Biochemist: The target is a RICIN domain-containing protein from Streptomycetaceae: MTDIWGTGPDSPVVSGGTYQVKLSSGQAMDDPGSSTARGTQLIVWPATTGANQKWTFTANGDGTYQLKNQASGLCADDSDASTAPGSKIIQWTCNGNANQHWSVVPSGSGYALVNQRSGLAVTAGAAGSGSPLTQQAGTGGSLQSWTFTQAG

The starting minibinder is: LKEEIRRIIEEARKRGYRIHIDRRNKYIVVSKDGAWLVLFLQFEYFRKNPEAAERQIEERLGLNPSLVSSEEDRAFLYRVLSRIMFLLRRQ

Predicted complex (target, then binder):
């Protein structure tokens, strides 16, 4: 754990780096069907080599990151900039808005992806394939604890 | 400044709360028994929007009823988190 007066530990991601984003189960954050449609809700799916499971992290300069899907070119997004627990995590046209800014915060055995707009964490609805992603209050649970595997 | 923040963190710990400040990554985490909330240290935005820090604190405390076990703790956390953000802004 980091010094309260200094810098925290190094980030698990580097700006410009491309990663698979996976739960401890091995399920990866996935653009279903390599959809190019804005508003497509993201899911978890068994890890593959597909571009639809590759996310490029770009630092926004304020401690948060943009996550851009390699298949769609769209960004991970808190739907409608909602602050409500249970709201959808989708992909949308990349913009500079806080609902597309994600902080990477230690949580459980990995990291939570915490939305700058809502303060909520990207959470899989269940461990099973195809489970939709929503944002929920931080619990330290395995369905909102992610690891990052360099993919590109 | 550092001594006051350290004293606040110790007081929170006596109530079962851990407060972790990450100045490099610009957030504060408040946790208890695995549950947590995050506050973002958006000081440039706060300067332009004077009530934004307190609004964020109020919103995050309201979203985490399992973390905040009593109204007394809610009032305590609001007060000390507001103070921490104020002190960090004036460093």
């Amino acid at each position: 754990m980091t010094d309260i007066w200094g810098t925290g530990p190094d980030s698990p991601v580097v700006s410009g780096g491309t990663y698979q984003v996976k739960l401890s189960s091995g399920q990866a954050m996935d653009d279903p069907g390599s959809s190019t449609a804005r508003g497509t809700q993201l899911i978890v799916w068994p890890a593959t080599t597909g571009a639809n499971q590759k996310w490029t992290f770009t630092a926004n300069g304020d401690g948060t990151y943009q996550l851009k899907n390699q298949a769609s070119g769209l960004c991970a997004d808190d739907s409608d900039a909602s602050t409500a627990p249970g709201s959808k995590i989708i992909q949308w046209t990349c913009n500079g808005n806080a609902n597309q800014h994600w902080s990477v915060v230690p949580s459980g055995s990995g990291y939570a992806l915490v939305n700058q707009r809502s303060g909520l964490a990207v959470t899989a609805g269940a461990a099973g394939s195809g489970s939709p992603l929503t944002q929920q209050a931080g619990t330290g649970g395995s369905l909102q604890s992610w690891t990052f595997t360099q993919a590109g | 400044l550092k001594e006051e923040i350290r004293r606040i963190i110790e007081e929170a710990r006596k109530r079962g709360y851990r407060i972790h400040i990450d100045r490099r990554n610009k957030y504060i985490v408040v946790s208890k028994d695995g549950a947590w909330l995050v506050l973002f240290l958006q000081f440039e935005y706060f300067r332009k929007n004077p009530e934004a820090a307190e609004r964020q604190i109020e919103e995050r405390l309201g979203l985490n009823p399992s973390l905040v076990s009593s109204e007394e703790d809610r009032a305590f956390l609001y007060r000390v988190l507001s103070r921490i953000m104020f002190l960090l802004r004036r460093q």

Structural biologist: All the structures and binding effects here are computed, and would need experiments to confirm them.

Biochemist: Should I prioritize a binder with K to R at position 2, N to R at 25, E to P at 71 and V to A at 80?

Structural biologist: Yes, predicted binding rises, and this becomes the working design. In a binder loop, N25 only grazes the target, whereas R25 hydrogen-bonds to the backbone of target P9 and rests against S11. Binder position 2 moves from target W5 to I4, while 71 and 80 make no lasting contact. The longer reach at 25 may help, but no swap is isolated.

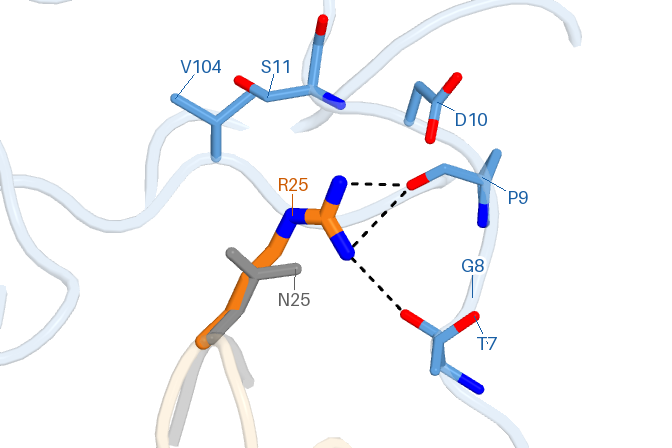
N to R at position 25 near target P9 and S11, with the old side chain gray, the new one orange and target residues blue. The close-ups each come from a single predicted structure, whose polar contacts are dashed; the description keeps to bonds found in a majority of the models.

Biochemist: Is the variant with I to P at position 21 and V to Q at 38 a poorer binder in the predictions?

Structural biologist: Yes, a far poorer predicted binder. Binder V38 lies against target V105 and V114; glutamine hydrogen-bonds to S103 but loses V105. Binder position 21 shifts from target W5 to I4. A polar group may suit the valines poorly, and proline may disturb the binder's first strand.

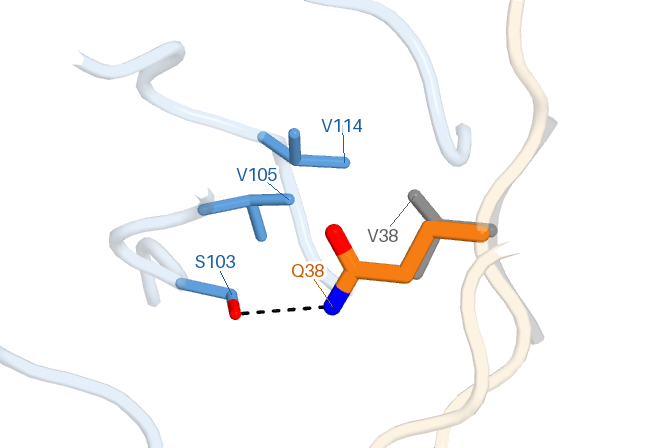
V to Q at position 38, with target S103, V105 and V114.

Biochemist: With R to L at position 6 and G to K at 34, is it expected to bind less well?

Structural biologist: Yes, less well in the model. Binder L6 gains a contact with target I4, and loop position 34 only skims target G138 to G140 with either residue. The contacts don't explain the decline.

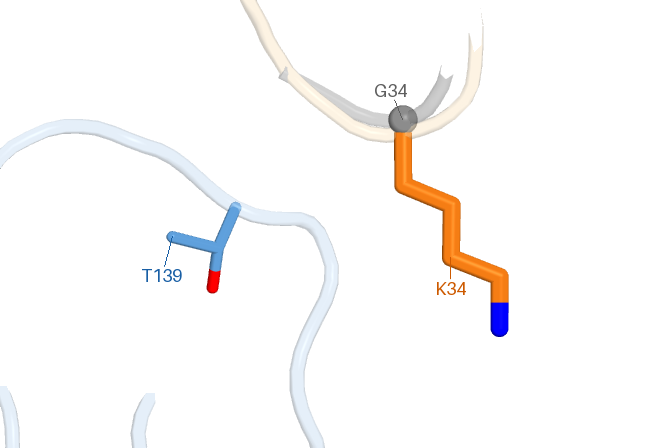
G to K at position 34, with target T139.

Biochemist: I'm curious whether W to F at position 36 is predicted to hold the target more firmly.

Structural biologist: Yes, the predicted hold is firmer, and the swap is kept. On the binder's third strand, W36 hydrogen-bonds to target S107 and touches A112, V114, A121 and G138. F36 retains only A112 and G138, including the backbone hydrogen bond to G138. I infer that the smaller ring fits more comfortably despite touching less.

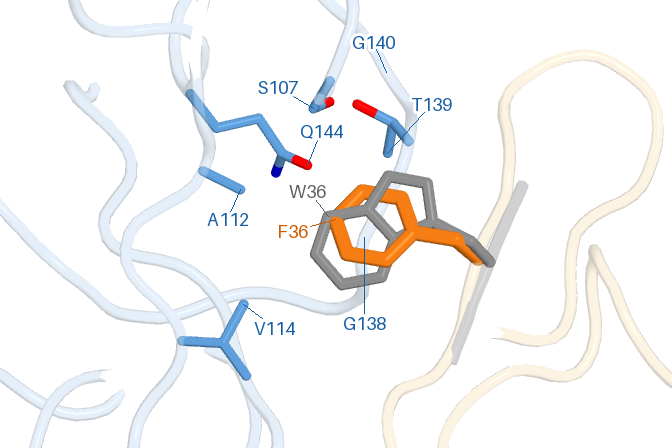
W to F at position 36, with target S107, A112, V114 and G138.

Biochemist: Should I prioritize R to K at position 18 with Y to R at 27?

Structural biologist: Yes, computed binding rises, and both join the working design. On the binder's second strand, Y27 simply leans on target V105. R27 keeps that contact and adds hydrogen bonds to target S103 and the V104 backbone. Binder position 18 has no stable contact either way, so R27 is the likelier contributor.

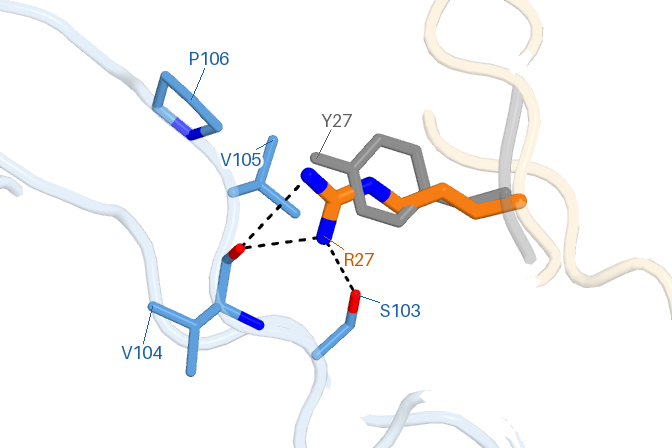
Y to R at position 27, with target S103, V104 and V105.

Biochemist: Do H to R at position 20 and I to G at 21 make a poorer predicted binder?

Structural biologist: No, an equivalent one in the model, so neither is kept. Binder position 20 stays marginal, while the backbone hydrogen bond from 21 moves from target G6 to I4. Such bonds need no side chain, which may explain why glycine is tolerated.

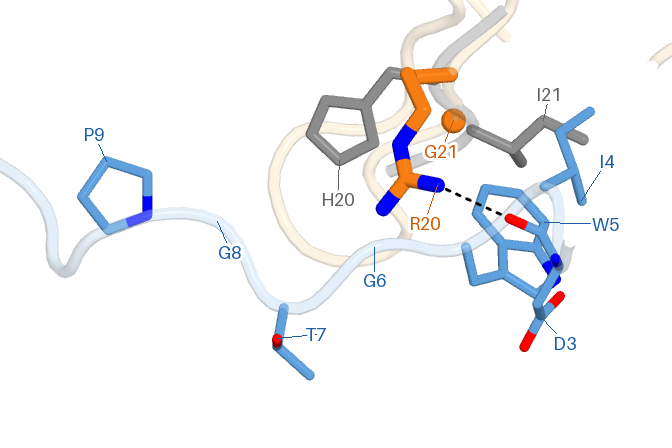
I to G at position 21 and H to R at 20, with target I4 through G8.

Biochemist: Take R to Q at position 27, F to L at 36, F to V at 40 and R to N at 60. Is that expected to bind less well?

Structural biologist: Yes, far less well by prediction, and the binder shifts on the target. Q27 loses the hydrogen bonds to target S103 and V104, and L36 loses target A112 and V114. V40 gives up target S103 and V114 through Q116, and N60 drops a hydrogen bond to the target's S118 backbone. Every side chain shrinks, and none can be blamed alone.

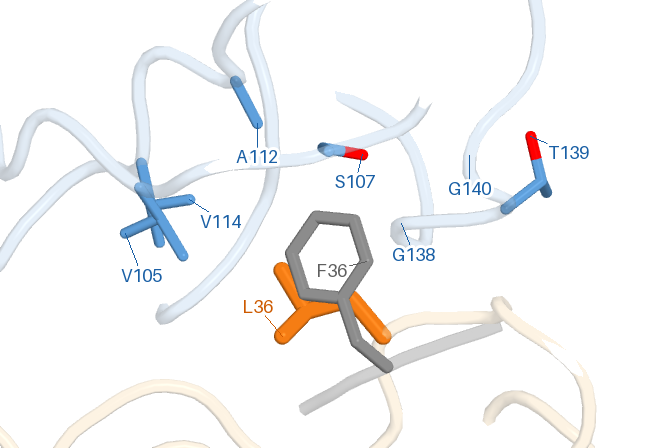
F to L at position 36, with target A112, V114 and G138.

Biochemist: I wonder whether I to M at position 9, K to L at 18, R to K at 24 and V to E at 38 give a firmer modelled hold.

Structural biologist: No, the modelled hold is much weaker. Binder E38 hydrogen-bonds to target S103 but puts a charge against hydrophobic V114, which binder F40 no longer touches. M9 loses target I4, while binder positions 18 and 24 have little or no contact either way. Burying a carboxylate is a plausible cost, though it isn't isolated.

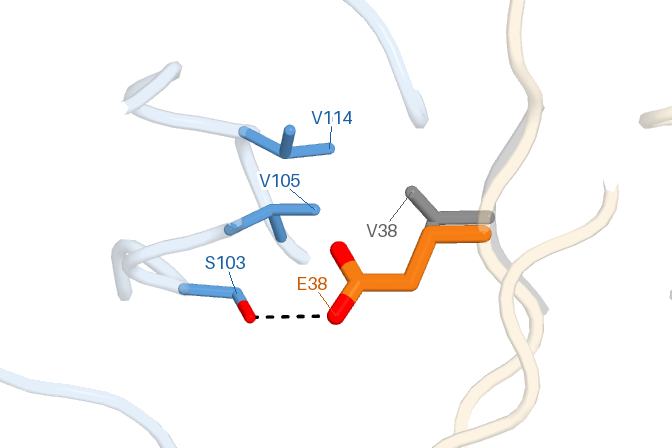
V to E at position 38, with target S103, V105 and V114.

Biochemist: Should I prioritize R to Y at position 2, R to T at 25, F to I at 36 and F to Q at 40?

Structural biologist: No, predicted binding falls sharply. Binder Y2 moves from target W5 to I4, T25 loses the bond to target P9, and I36 loses target A112 and V114. Q40 hydrogen-bonds to target S103 but leaves V114 and N115. Removing both rings from around V114 may be the main cost.

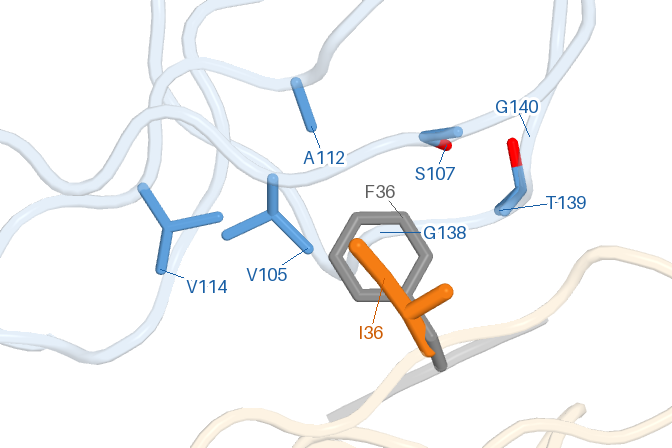
F to I at position 36, with target A112, V114 and G138.

Biochemist: Does H to D at position 20 make a poorer predicted binder?

Structural biologist: No, it is computed to be equivalent, and H20 stays. The histidine only brushes target G8 and aspartate makes no lasting contact, so there seems little to lose.

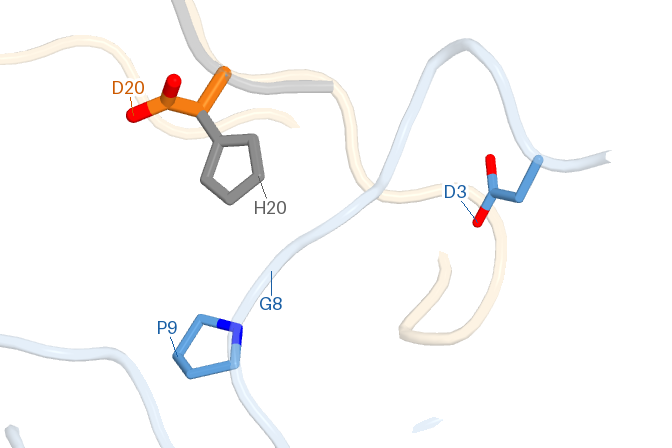
H to D at position 20, with target D3, G8 and P9.

Biochemist: With I to Y at position 5 and D to E at 22, is it expected to bind less well?

Structural biologist: No, about as well in the model, and neither is kept. Either residue at binder position 5 meets target I4. Binder E22 loses the contact D22 makes with target G6, at no apparent net cost.

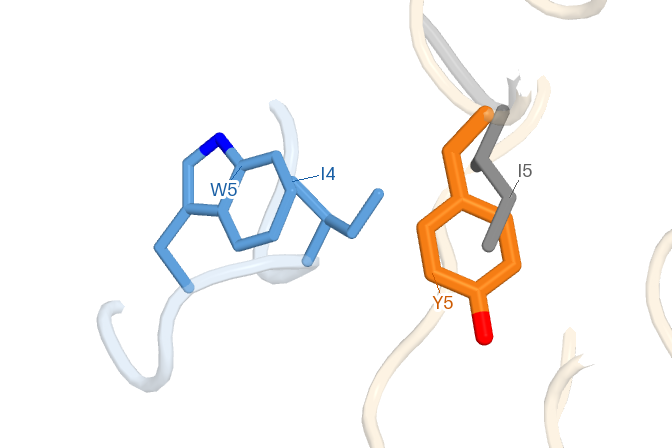
I to Y at position 5, with target I4 and W5.

Biochemist: I'm curious whether R to K at position 2 tightens the predicted hold.

Structural biologist: No, it is predicted to be just as firm, so R2 stays. Arginine rests on target W5 and lysine hardly reaches it, suggesting that this contact matters little.

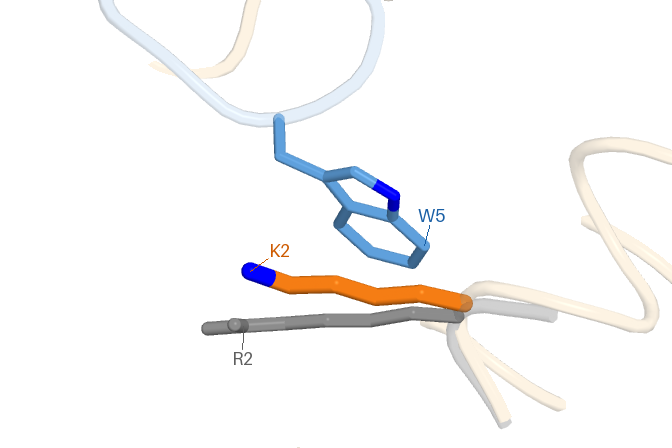
R to K at position 2, with target W5.

Biochemist: Should I prioritize R to W at position 27?

Structural biologist: No, computed binding falls. Tryptophan lies against target V105 and P106 but loses the hydrogen bonds to S103 and V104. Binder V29 and F36 also lose target V105 and V114, respectively. This single swap suggests that arginine's flexible hydrogen-bond donors suit the spot better than aromatic bulk.

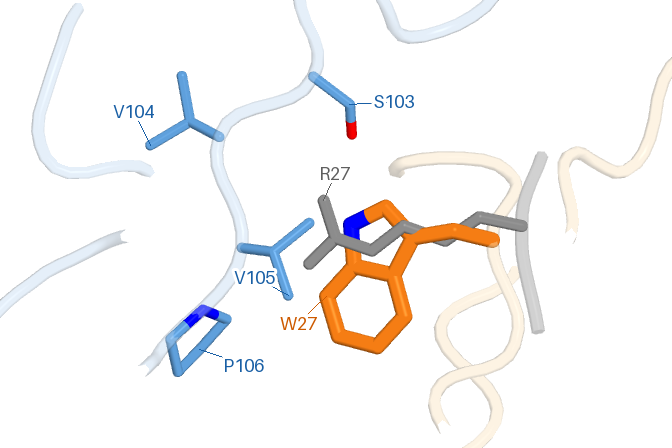
R to W at position 27, with target S103 through P106.

Biochemist: Is the variant with R to W at position 25 a poorer predicted binder?

Structural biologist: No, it is modelled as equivalent, and R25 stays. Tryptophan preserves the hydrogen bond to the target's P9 backbone and adds contacts with S11, G63 and Y65. The positive charge appears dispensable, and the extra contact brings no evident gain.

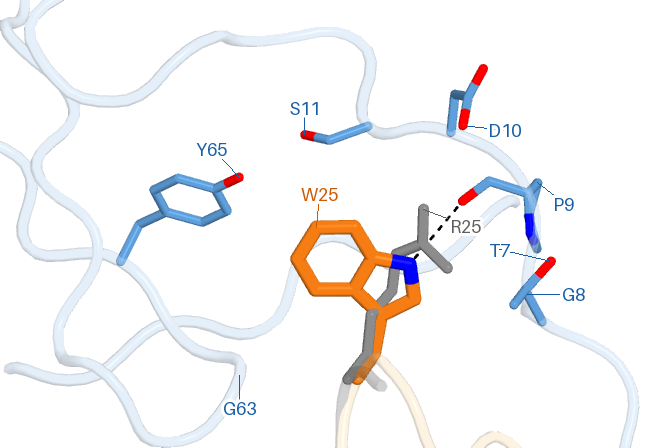
R to W at position 25, with target P9, S11, G63 and Y65.

Biochemist: Would K to R at position 18, R to Y at 25, F to L at 40 and E to A at 59 be expected to weaken binding?

Structural biologist: Yes, that variant is predicted to bind less well. Binder L40 keeps target Q116 but loses S103, V114 and N115. Y25 trades the bond to the target's P9 backbone for one to S11, and binder positions 18 and 59 stay out of contact. I suspect the lost ring at 40, though this trial can't prove it.

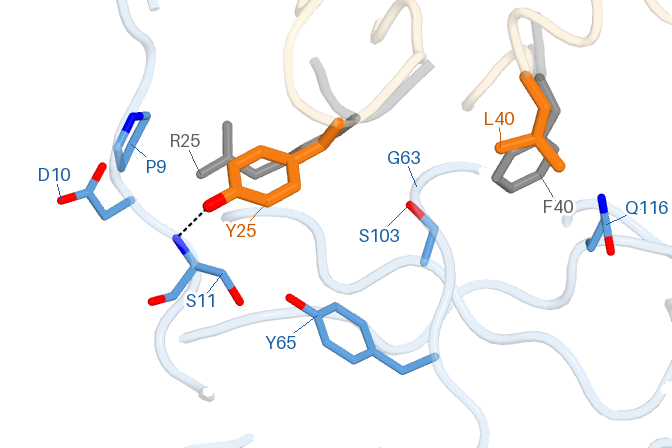
R to Y at position 25 and F to L at 40, with target D10, S11, S103 and Q116.

Biochemist: I wonder whether R to K at position 23, G to D at 34, F to Y at 36 and Q to L at 42 give a firmer predicted hold.

Structural biologist: No, a weaker one is predicted. Binder Y36 hydrogen-bonds to target Q144 and touches S107, but leaves A112 and V114. Binder positions 34 and 35 lose their backbone bonds to target G140 and T139. L42 still meets target Q116, and binder position 23 has little contact to lose. Either the added hydroxyl or the loss of glycine's flexibility could be responsible.

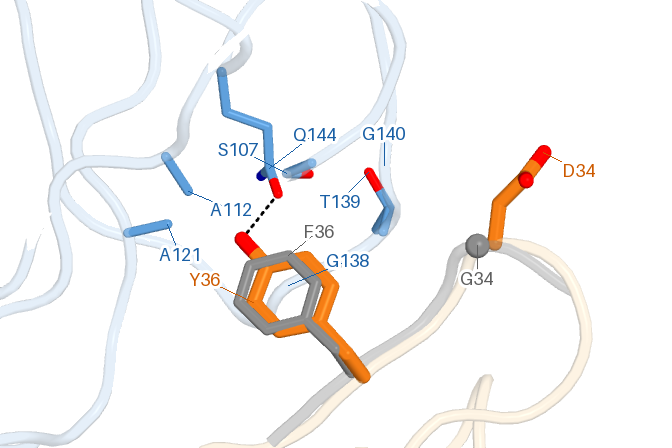
F to Y at position 36 and G to D at 34, with target S107, G138, G140 and Q144.

Biochemist: Should I prioritize I to V at position 9?

Structural biologist: There's no particular reason to; predicted binding is about unchanged, and I9 stays. The shorter valine loses target I4, so that contact from the binder's first helix seems expendable.

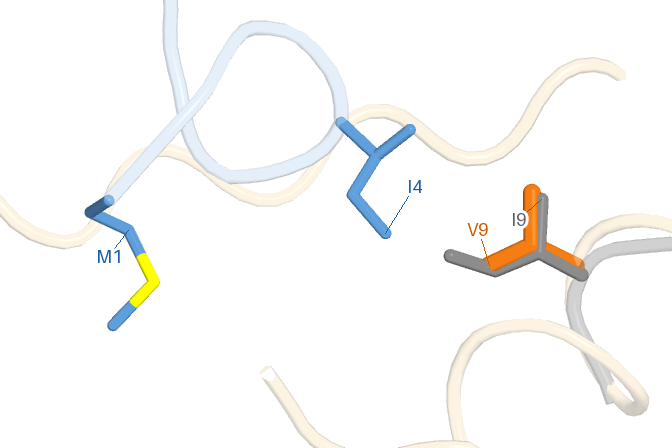
I to V at position 9, with target M1 and I4.

Biochemist: Do I to M at position 5 and D to E at 22 make a poorer predicted binder?

Structural biologist: No, an equivalent one by computation, and the working design stands. Binder M5 loses target I4 and E22 again loses target G6, suggesting that neither contact is essential.

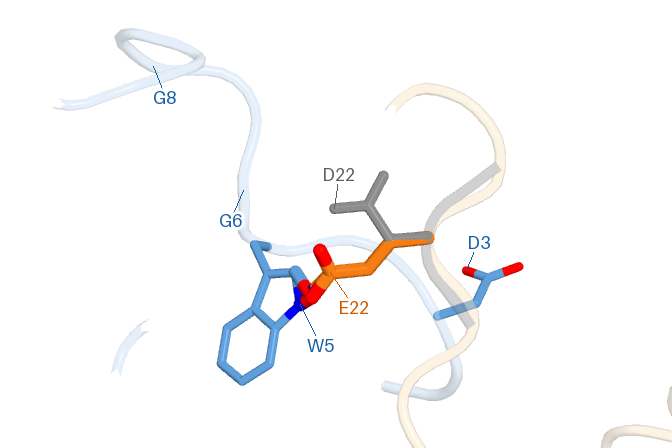
D to E at position 22, with target D3 and G6.

Biochemist: Which design comes out best overall?

Structural biologist: The working design from trial 5, predicted to bind far better than the start. It carries R2, K18, R25, R27, F36, P71 and A80: LREEIRRIIEEARKRGYKIHIDRRRKRIVVSKDGAFLVLFLQFEYFRKNPEAAERQIEERLGLNPSLVSSPEDRAFLYRALSRIMFLLRRQ

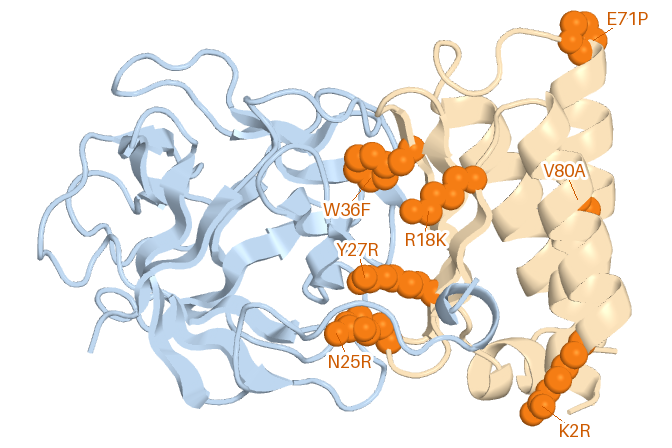
The final complex, with the target pale blue, the binder pale orange and side chains that differ from the start as orange spheres.

Biochemist: What does this target want from a binder?

Structural biologist: The predictions favor binder strands that cover target V105, A112 and V114 with hydrophobic side chains and hydrogen-bond around that patch. Single swaps support phenylalanine over tryptophan at binder position 36, and arginine over tryptophan at 27, where it reaches target S103 and the V104 backbone. Combined swaps suggest, less certainly, keeping a small hydrophobic valine at 38, phenylalanine at 40, glycine at 34 for backbone pairing, and arginine at 60. Binder position 25 accepts arginine or tryptophan, both hydrogen-bond donors to target P9, and several side-chain contacts near the target's N terminus look negotiable.

The predictions disfavor designs with glutamine or glutamate at 38, nonaromatic residues at 36 or 40, tyrosine at 36 or proline at 21, though each appears only alongside other swaps. They favor new hydrogen bonds where the hydrophobic contacts stay intact.